Sequence changes in a minibinder against Ag85B

The target is the diacylglycerol acyltransferase/mycolyltransferase Ag85B from Thermomonosporaceae.

Target sequence: MSVEVLDDERAGERLRILTVRADSVPGEELRVQVLLPRGWSPNASRTWPLVTLHHGGLDDCTSWTRCTDLERLSRDDDVLIVMPDGGRAGGYTNWRRGPQWQTFHVRDVYRLMRDRYRAGSARAVAGVSGGGYGALLSAALAPGAFRAVAALSAPCSIRTPVTMVGLLAATGLAGRVNPLRMWGLPIVQDRHWRASDPLYLAPRLRGTRLHLSAGLTGRPGPLDPPDAPWSPANLAEPAVRSTVGPFLRRLRAHRIPYTTHLYRDGTHSWPYWERELHRAWPLLMRSVSA

Starting binder sequence: GDDDTDSVTFLEGNVRLVVIVATKRDGRHLLIMILSIDYRRFSGRRRVFRIKLVFKLTRREAQLVRRAIRRVRREQRRERRRRR

This is the structural model for those sequences.
């Protein structure tokens, strides 16, 4: 059943890096980073709330500690933080023909954290870009499992021309697999795409605290080098931003509350995601506190 | 033409997506998706970003895509008439 721990490396005072195999994502050794709260013990008589952080596409579980000040940000918070691999192009979803990433993240990683690290039932999830999509999808497909979601620069729908092509391209380039195995043929098998679409699933987020952030333009902003060149990669942020408006309208139509930080200039990159994590952090901490 | 094709175009603001199913003379069935984004560079000059994806389809998959494309085109024509 489900997850085998192959290695548990101390990578810092509070940081563990696990290597695991999971039946849900067969044939791969996956990594899971864990940040421990101060005073954590495997023999404690208590449990700790769990915050899951999902990385973006073409990246891995180390991105949060490598690209942000997360360890310092969280040093006084009484929570476990788990940062699992989502694969370079895993899509944070149960593929129709392939790996079951949603099952891995929502069930298997949670059970691992419960059984090995004393995680309790209070959970929140956040993510950047594709990981922000994964955070929204996780909460929508497992209602009640997460008290809060923070989605940073996240595509809130996979069913727009830009996000559909972008996700298929990213999966095809990075994954060395047929991306049509994920959700099936676009247009034809739309019911499967809808079933993995946070915009479509938005009513299922009732009862979950929601925070969304995104830039408008994708142009270099205050956290970019002064002479940062423009490139087509700058289009990623307006692409995901274009899904946020419709998503918020659907939340409002269903009377689901949310908070946002919608800014103008800024690239689709970690300096902004670090800033936005800091802005979302109080909501995440409040959501899992007793 | 020389290739048996069906296509449909989606327009959303500055974004165009053309979805094409083609059967080549050598028997291959392809799904082709062409995304074009008309944007303004940092310098103010207009540019078009374009990406083309090509996927091999089975014969069955191609039949399904052709039917779906034709259905979407009919829906698009009906929507245009209602707006008149």
């Amino acid at each position: 059943m489900s997850v085998e721990v192959l290695d548990d490396e101390r990578a810092g005072e509070r940081l563990r890096i696990l290597t695991v195999r999971a039946d849900s994502v067969p044939g791969e050794e996956l990594r899971v980073q864990v940040l421990l709260p101060r005073g954590w013990s495997p023999n404690a008589s208590r449990t700790w709330p769990l915050v899951t952080l999902h990385h973006g596409g073409l990246d891995d579980c180390t991105s949060w500690t490598r690209c942000t000040d997360l360890e310092r940000l969280s040093r006084d918070d009484d929570v476990l933080i788990v940062m699992p691999d989502g694969g370079r192009a895993g899509g944070y979803t149960n593929w129709r023909r392939g790996p079951q990433w949603q099952t891995f993240h929502v069930r298997d990683v949670y059970r691992l954290m419960r059984d090995r690290y004393r995680a309790g039932s209070a959970r929140a999830v956040a993510g950047v870009s594709g990981g922000g999509y994964g955070a929204l999808l996780s909460a929508a497909l497992a209602p009640g499992a997460f008290r809060a979601v923070a989605a940073l620069s996240a595509p809130c729908s996979i069913r727009t021309p830009v996000t559909m092509v972008g996700l298929l391209a990213a999966t095809g380039l990075a994954g060395r697999v047929n991306p049509l195995r994920m959700w099936g043929l676009p247009i034809v098998q739309d019911r499967h795409w809808r079933a993995s679409d946070p915009l479509y699933l938005a009513p299922r987020l009732r009862g979950t605290r929601l925070h969304l952030s995104a830039g408008l333009t994708g142009r270099p902003g205050p956290l970019d080098p002064p002479d940062a060149p423009w490139s087509p990669a700058n289009l990623a942020e307006p692409a995901v931003r274009s899904t946020v408006g419709p998503f918020l309208r659907r939340l409002r139509a269903h009377r689901i509350p949310y908070t946002t930080h919608l800014y103008r200039d800024g690239t689709h990159s970690w300096p902004y995601w670090e800033r936005e994590l800091h802005r979302a952090w109080p909501l995440l901490m409040r959501s899992v506190s007793a | 033409g020389d290739d048996d094709t069906d296509s449909v175009t989606f327009l959303e603001g500055n974004v165009r997506l053309v979805v094409i199913v083609a059967t080549k003379r050598d028997g291959r069935h392809l799904l082709i998706m062409i995304l074009s984004i008309d944007y303004r560079r940092f310098s103010g000059r207009r540019r078009v970003f374009r990406i083309k994806l090509v996927f091999k389809l089975t014969r069955r998959e191609a039949q399904l895509v052709r039917r779906a494309i034709r259905r979407v085109r009919r829906e698009q024509r009906r929507e245009r008439r209602r707006r008149r």

All structures and all effects of sequence changes are computed predictions, not measurements.

The first mutant carries T5V and K56R, at binder strand positions with no steady target contact. After these changes, the binder shows parity in predicted affinity with the starting design, which remains the current lead. Neither new residue engages the target, which probably explains the tolerance.

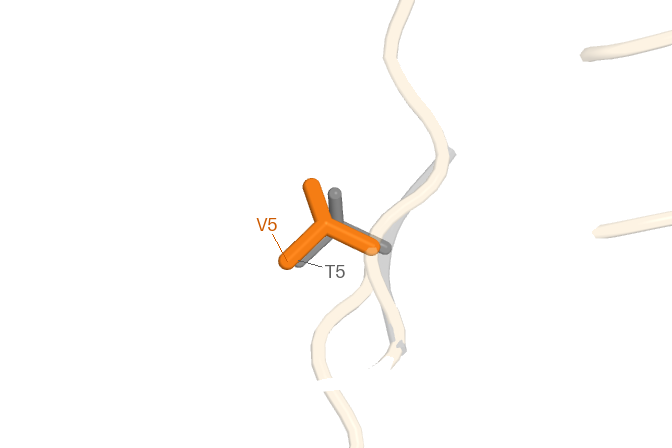
T5V, with the old side chain gray and the new one orange; target residues, blue in other close-ups, are too distant to be drawn. Each close-up shows one of several predicted models, with close polar atoms joined by dashes; the text counts only contacts that most of the models share.

Y39W and L53D alter two strand residues: Tyr39 rests on target Trp230 and Leu235, and Leu53 on target Val165, Leu168 and Ala169. Here the pair sharply lowers predicted binding. The binder cannot be placed reliably. Burying a charged aspartate among nonpolar residues is a plausible cause, although the bulkier tryptophan may contribute.

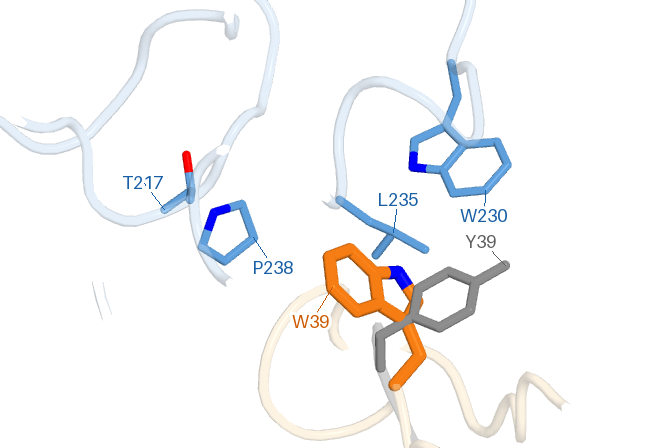
Y39W beside target Thr217, Trp230, Leu235 and Pro238.

V19T, F49K and F55H replace strand residues that touch, respectively, target Ile187; Pro232 and Leu235; and Leu168, Pro179 and Leu180. This mutant is modelled as a much worse binder. No dependable bound arrangement emerges, perhaps because three hydrophobic contacts become polar at once.

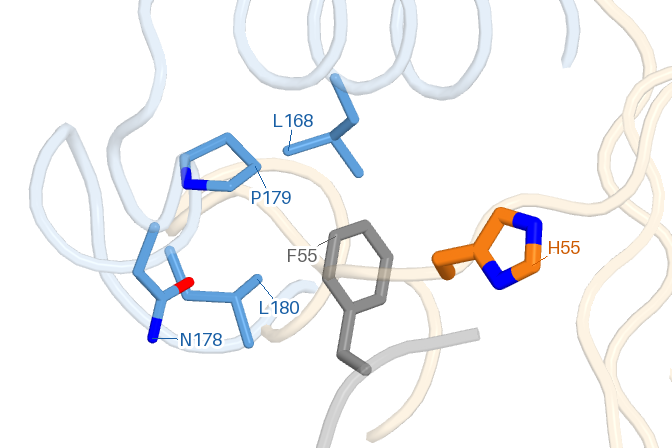
F55H laid onto the earlier design's pose, near target Leu168, Asn178, Pro179 and Leu180.

R41P and F42W fall in a binder loop, where Arg41 touches target Trp230 and Phe42 touches target Arg219 and Trp230. After both changes, the binder shows a predicted gain in affinity and becomes the current lead. Both positions keep their partners, and Trp42 also reaches target Pro220, Pro229 and Asn234. The larger ring may cover these target loops more fully while proline stiffens the binder's own, but the two effects are not separated.

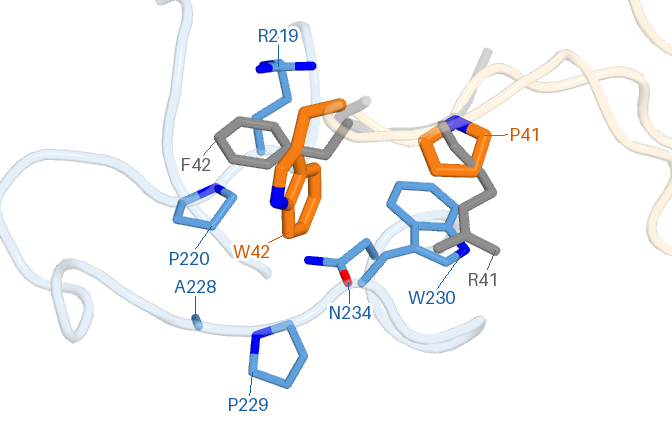
F42W and R41P with target Arg219, Pro220, Pro229, Trp230 and Asn234.

L53M changes the strand leucine lying against target Val165, Leu168 and Ala169. Here the change keeps predicted binding about steady and is not retained. Methionine meets the same residues, suggesting that a flexible nonpolar side chain of similar size serves equally well.

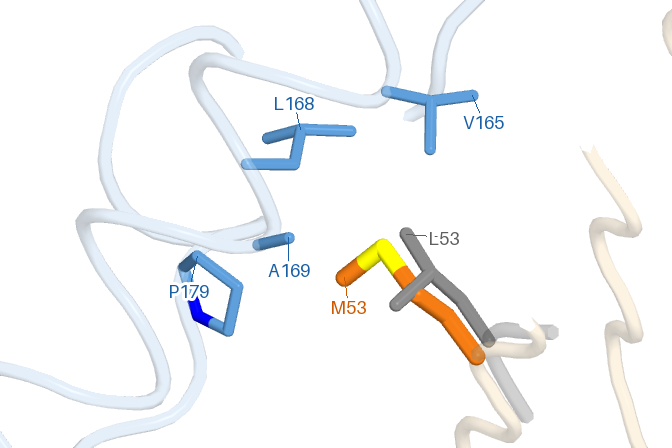
L53M with target Val165, Leu168, Ala169 and Pro179.

L64I and R71H lie in the binder helix, where Leu64 contacts target Val188 and Arg71 grazes target Ile187. The prediction is for a worse binder than the current lead. Ile64 only brushes Val188 and His71 has no steady partner, so looser packing on this target loop may be responsible.

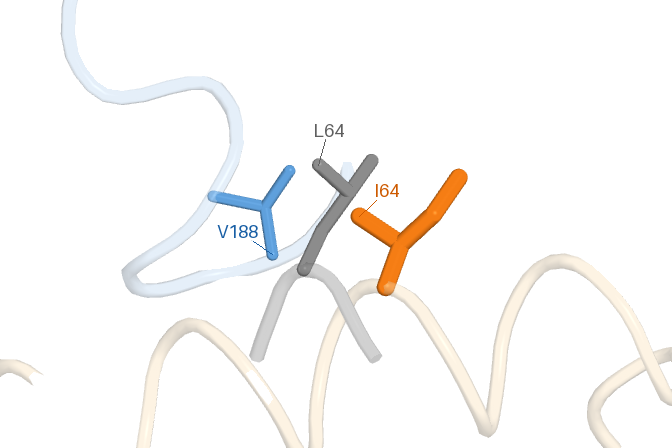
L64I beside target Val188.

The next mutant combines F10L, M33F and L35H in the strands. Phe10 touches target Ile187; Met33 touches target Met164, Leu168 and Pro186; and Leu35 touches target Pro161, Val162 and Val165. After these changes, the binder shows a large loss in computed affinity. Leu10 merely grazes Pro161, Phe33 loses Met164, and His35 keeps only Val165. Binder Val15 gains contact with Pro161 and Val162, while binder Ile51 leaves Val165. The sheet probably fits the target less closely, though no single change can be blamed.

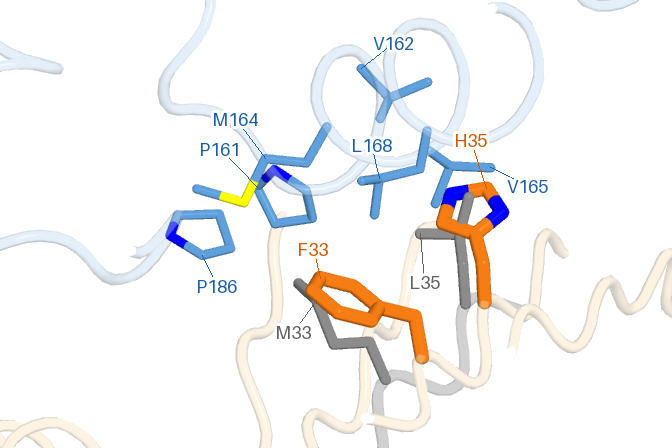
M33F and L35H with target Pro161, Val162, Met164, Val165, Leu168 and Pro186.

L35I alone alters the leucine that sits on target Pro161, Val162 and Val165. Here the change greatly lowers modelled binding. Ile35 loses Pro161, and binder Ile51 again parts from Val165. Since the two isomers are similarly hydrophobic, shape is the likely issue: isoleucine branches closer to the backbone.

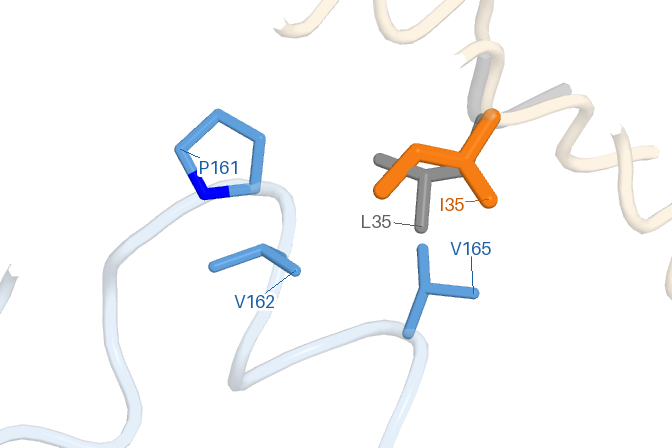
L35I against target Pro161, Val162 and Val165.

W42H replaces the loop tryptophan spanning target Arg219, Pro220, Pro229, Trp230 and Asn234, and A68E replaces a helix alanine touching target Val188. The mutant is expected to be a far worse binder. His42 retains only Arg219, Glu68 lies against target Ile187 and Val188, and binder Ile51 loses target Val165. Both the smaller ring and a charge beside nonpolar residues could be costly.

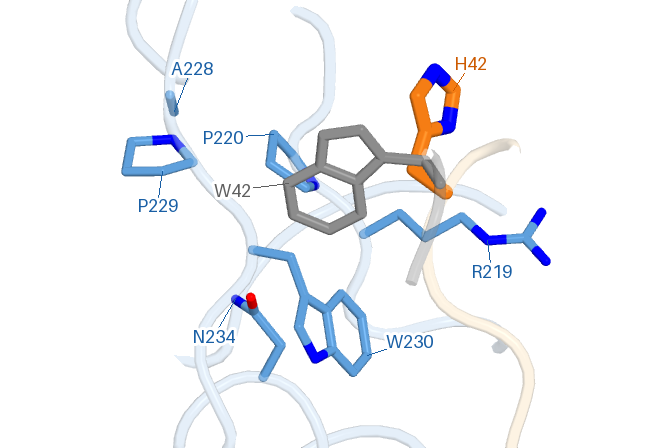
W42H with target Arg219, Pro220, Pro229, Trp230 and Asn234.

V19I enlarges a strand residue in contact with target Ile187. After this change, the binder shows a predicted gain in affinity over the current lead and replaces it. Ile19 has the same partner, so the contacts alone do not explain the gain; the extra carbon may fill space more snugly.

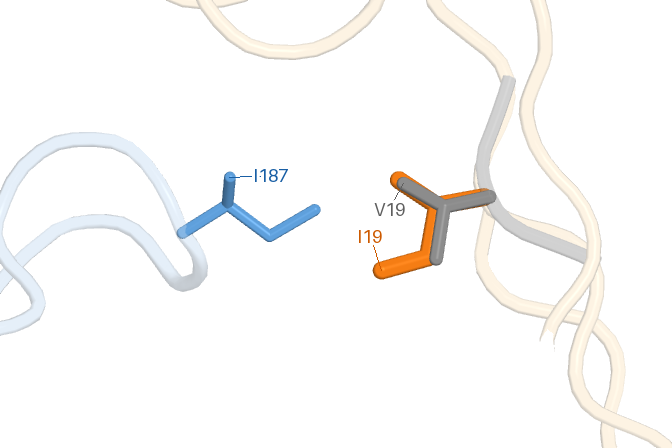
V19I beside target Ile187.

M33V and F55E change strand residues Met33, on target Met164, Leu168 and Pro186, and Phe55, now on target Pro179 and Leu180. Here the pair severely lowers predicted binding. The binder's position becomes uncertain. Valine may be too short to replace methionine, and glutamate would bring charge to a nonpolar patch.

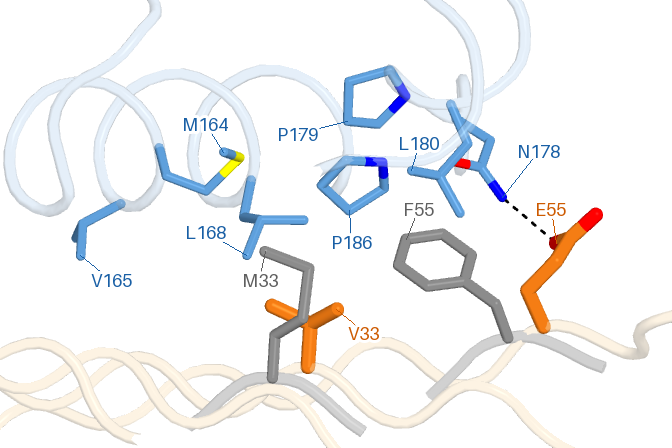
F55E and M33V with target Met164, Leu168, Pro179, Leu180 and Pro186.

V65S alters a helix residue that meets target Leu185 and Val188. By prediction this is probably a neutral change, and the current lead stays. Ser65 only skims both residues, and binder Leu64 loses Val188, suggesting that these contacts contribute little in this setting.

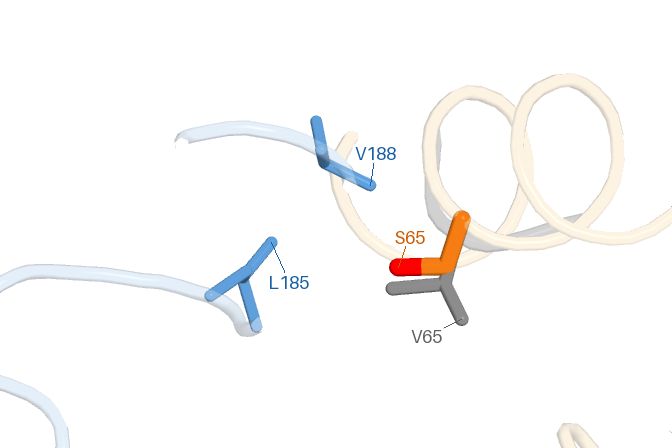
V65S near target Leu185 and Val188.

L17Y, Y39M and P41T come together. In the strands, Leu17 touches target Pro161 and Val165, and Tyr39 touches target Trp230 and Leu235; loop residue Pro41 also meets Trp230. After these changes, the binder shows a large loss in predicted affinity. It has no reliable placement, so crowding by Tyr17, loss of the ring at 39 and a looser loop all remain conjectures.

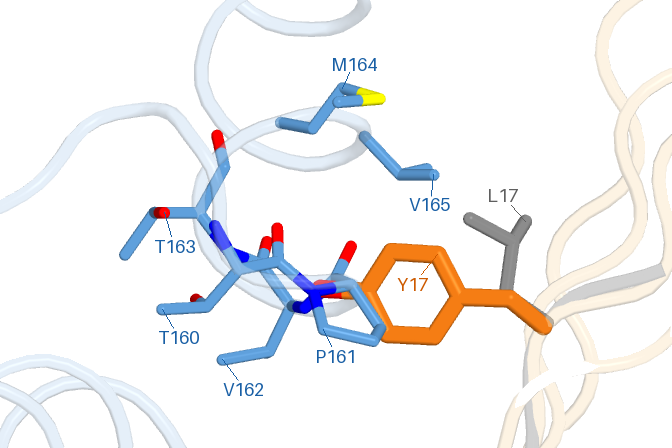
L17Y laid onto the earlier design's pose, beside target Thr160 to Val165.

F55W and L64F enlarge a strand residue on target Pro179 and Leu180 and a helix residue on target Val188. Here the changes strongly lower computed binding. Trp55 trades Leu180 for target Leu168 and hydrogen-bonds to the backbone of target Val177, while Phe64 adds target Gln189. Binder Glu61 moves from target Leu185 to Leu180, and binder Ile51 and Val65 lose target Val165 and Val188, respectively. The added bulk may disturb neighbouring packing more than the new contacts repay.

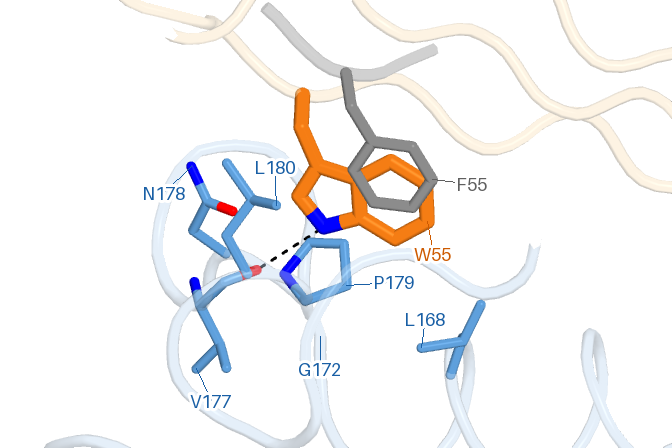
F55W with target Leu168, Val177, Pro179 and Leu180.

S36D, V65S and I69F involve strand Ser36 and helix Ile69, neither in steady target contact, and Val65, on target Leu185 and Val188. This mutant is predicted to be a better binder and becomes the current lead. Phe69 reaches target Ile187 and binder Leu31 gains target Pro186. Ser65 makes only glancing contact, and binder Leu64 and Ala68 lose Val188 and Ile187, respectively. Since V65S alone is neutral, the new aromatic contact is a plausible explanation, but an effect of S36D cannot be excluded.

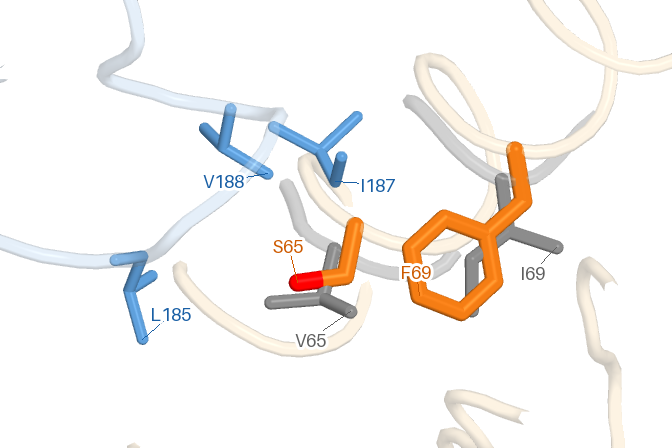
V65S and I69F with target Leu185, Ile187 and Val188.

L17I, R47Q and E61A change strand Leu17, on target Pro161 and Val165; strand Arg47, with no steady partner; and helix Glu61, on target Leu185. After these changes, the binder shows a loss in modelled affinity relative to the current lead. Ile17 keeps its partners and Gln47 gains none, but Ala61 scarcely reaches Leu185 and binder Leu35 loses Pro161. Either weakened contact could account for the result.

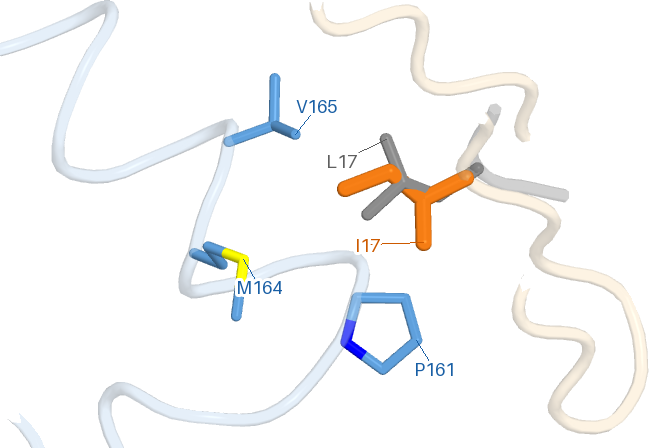
L17I against target Pro161, Met164 and Val165.

L17W, F55M and E61W replace Leu17, on target Pro161 and Val165; Phe55, on target Pro179 and Leu180; and Glu61, on target Leu185. Here the combination lowers predicted binding by a wide margin. Met55 keeps its partners, Trp17 adds target Met164 and Ile187, and Trp61 adds target Leu180, Gly184 and Gln189. The backbone of binder Lys56 hydrogen-bonds to target Asn178. However, binder Leu31 shifts from target Pro186 to Leu180, and binder Glu12 and Met33 lose Pro161 and Met164, respectively. The large rings may make their contacts at the expense of the surrounding fit.

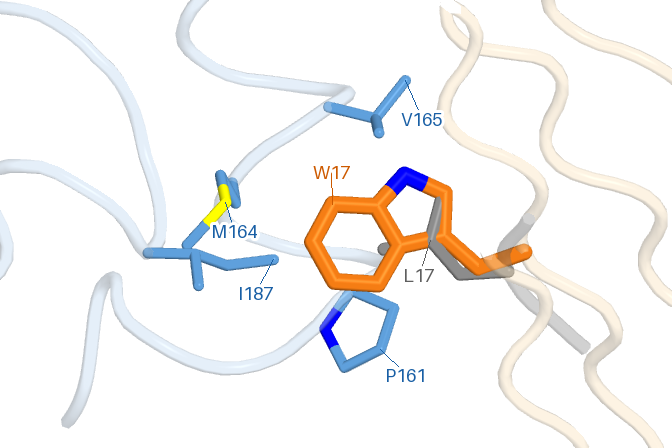
L17W with target Pro161, Met164, Val165 and Ile187.

The best design overall carries V19I, S36D, R41P, F42W, V65S and I69F. It is predicted to bind far better than the starting design, and its interface is modelled with confidence.

Final binder sequence: GDDDTDSVTFLEGNVRLVIIVATKRDGRHLLIMILDIDYRPWSGRRRVFRIKLVFKLTRREAQLSRRAFRRVRREQRRERRRRR

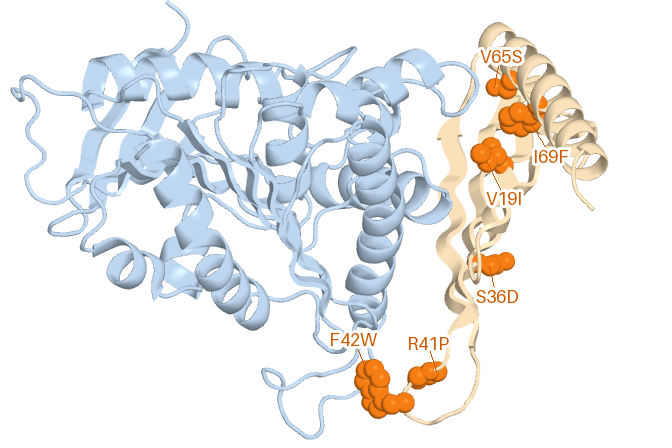
The final complex, with the target pale blue, the binder pale orange and side chains that differ from the start as orange spheres.

The predictions favor a closely fitted, largely nonpolar binder face. Against the target helix bearing Pro161, Val165 and Leu168, they favor binder Leu17, Met33 and Leu35, with leucine or methionine at 53. The evidence is most direct at 35, where even isoleucine is poorly tolerated. Around target Trp230 and Leu235, they favor aromatic binder residues at 39 and 49, together with Pro41 and the broad ring of Trp42. Target Ile187 suits a hydrophobic cluster of binder Phe10, Ile19 and Phe69, while target Pro179 and Leu180 suit binder Phe55. Binder positions 5, 56 and 65 tolerate the changes tried.

The predictions disfavor charged or polar replacements in the main hydrophobic patches, a smaller ring at 42, swaps of interface leucines for isoleucine, and extra bulk at 17, 55, 61 or 64, even when it adds contacts. Most of these preferences come from mutants with several changes and are less certain for any one position.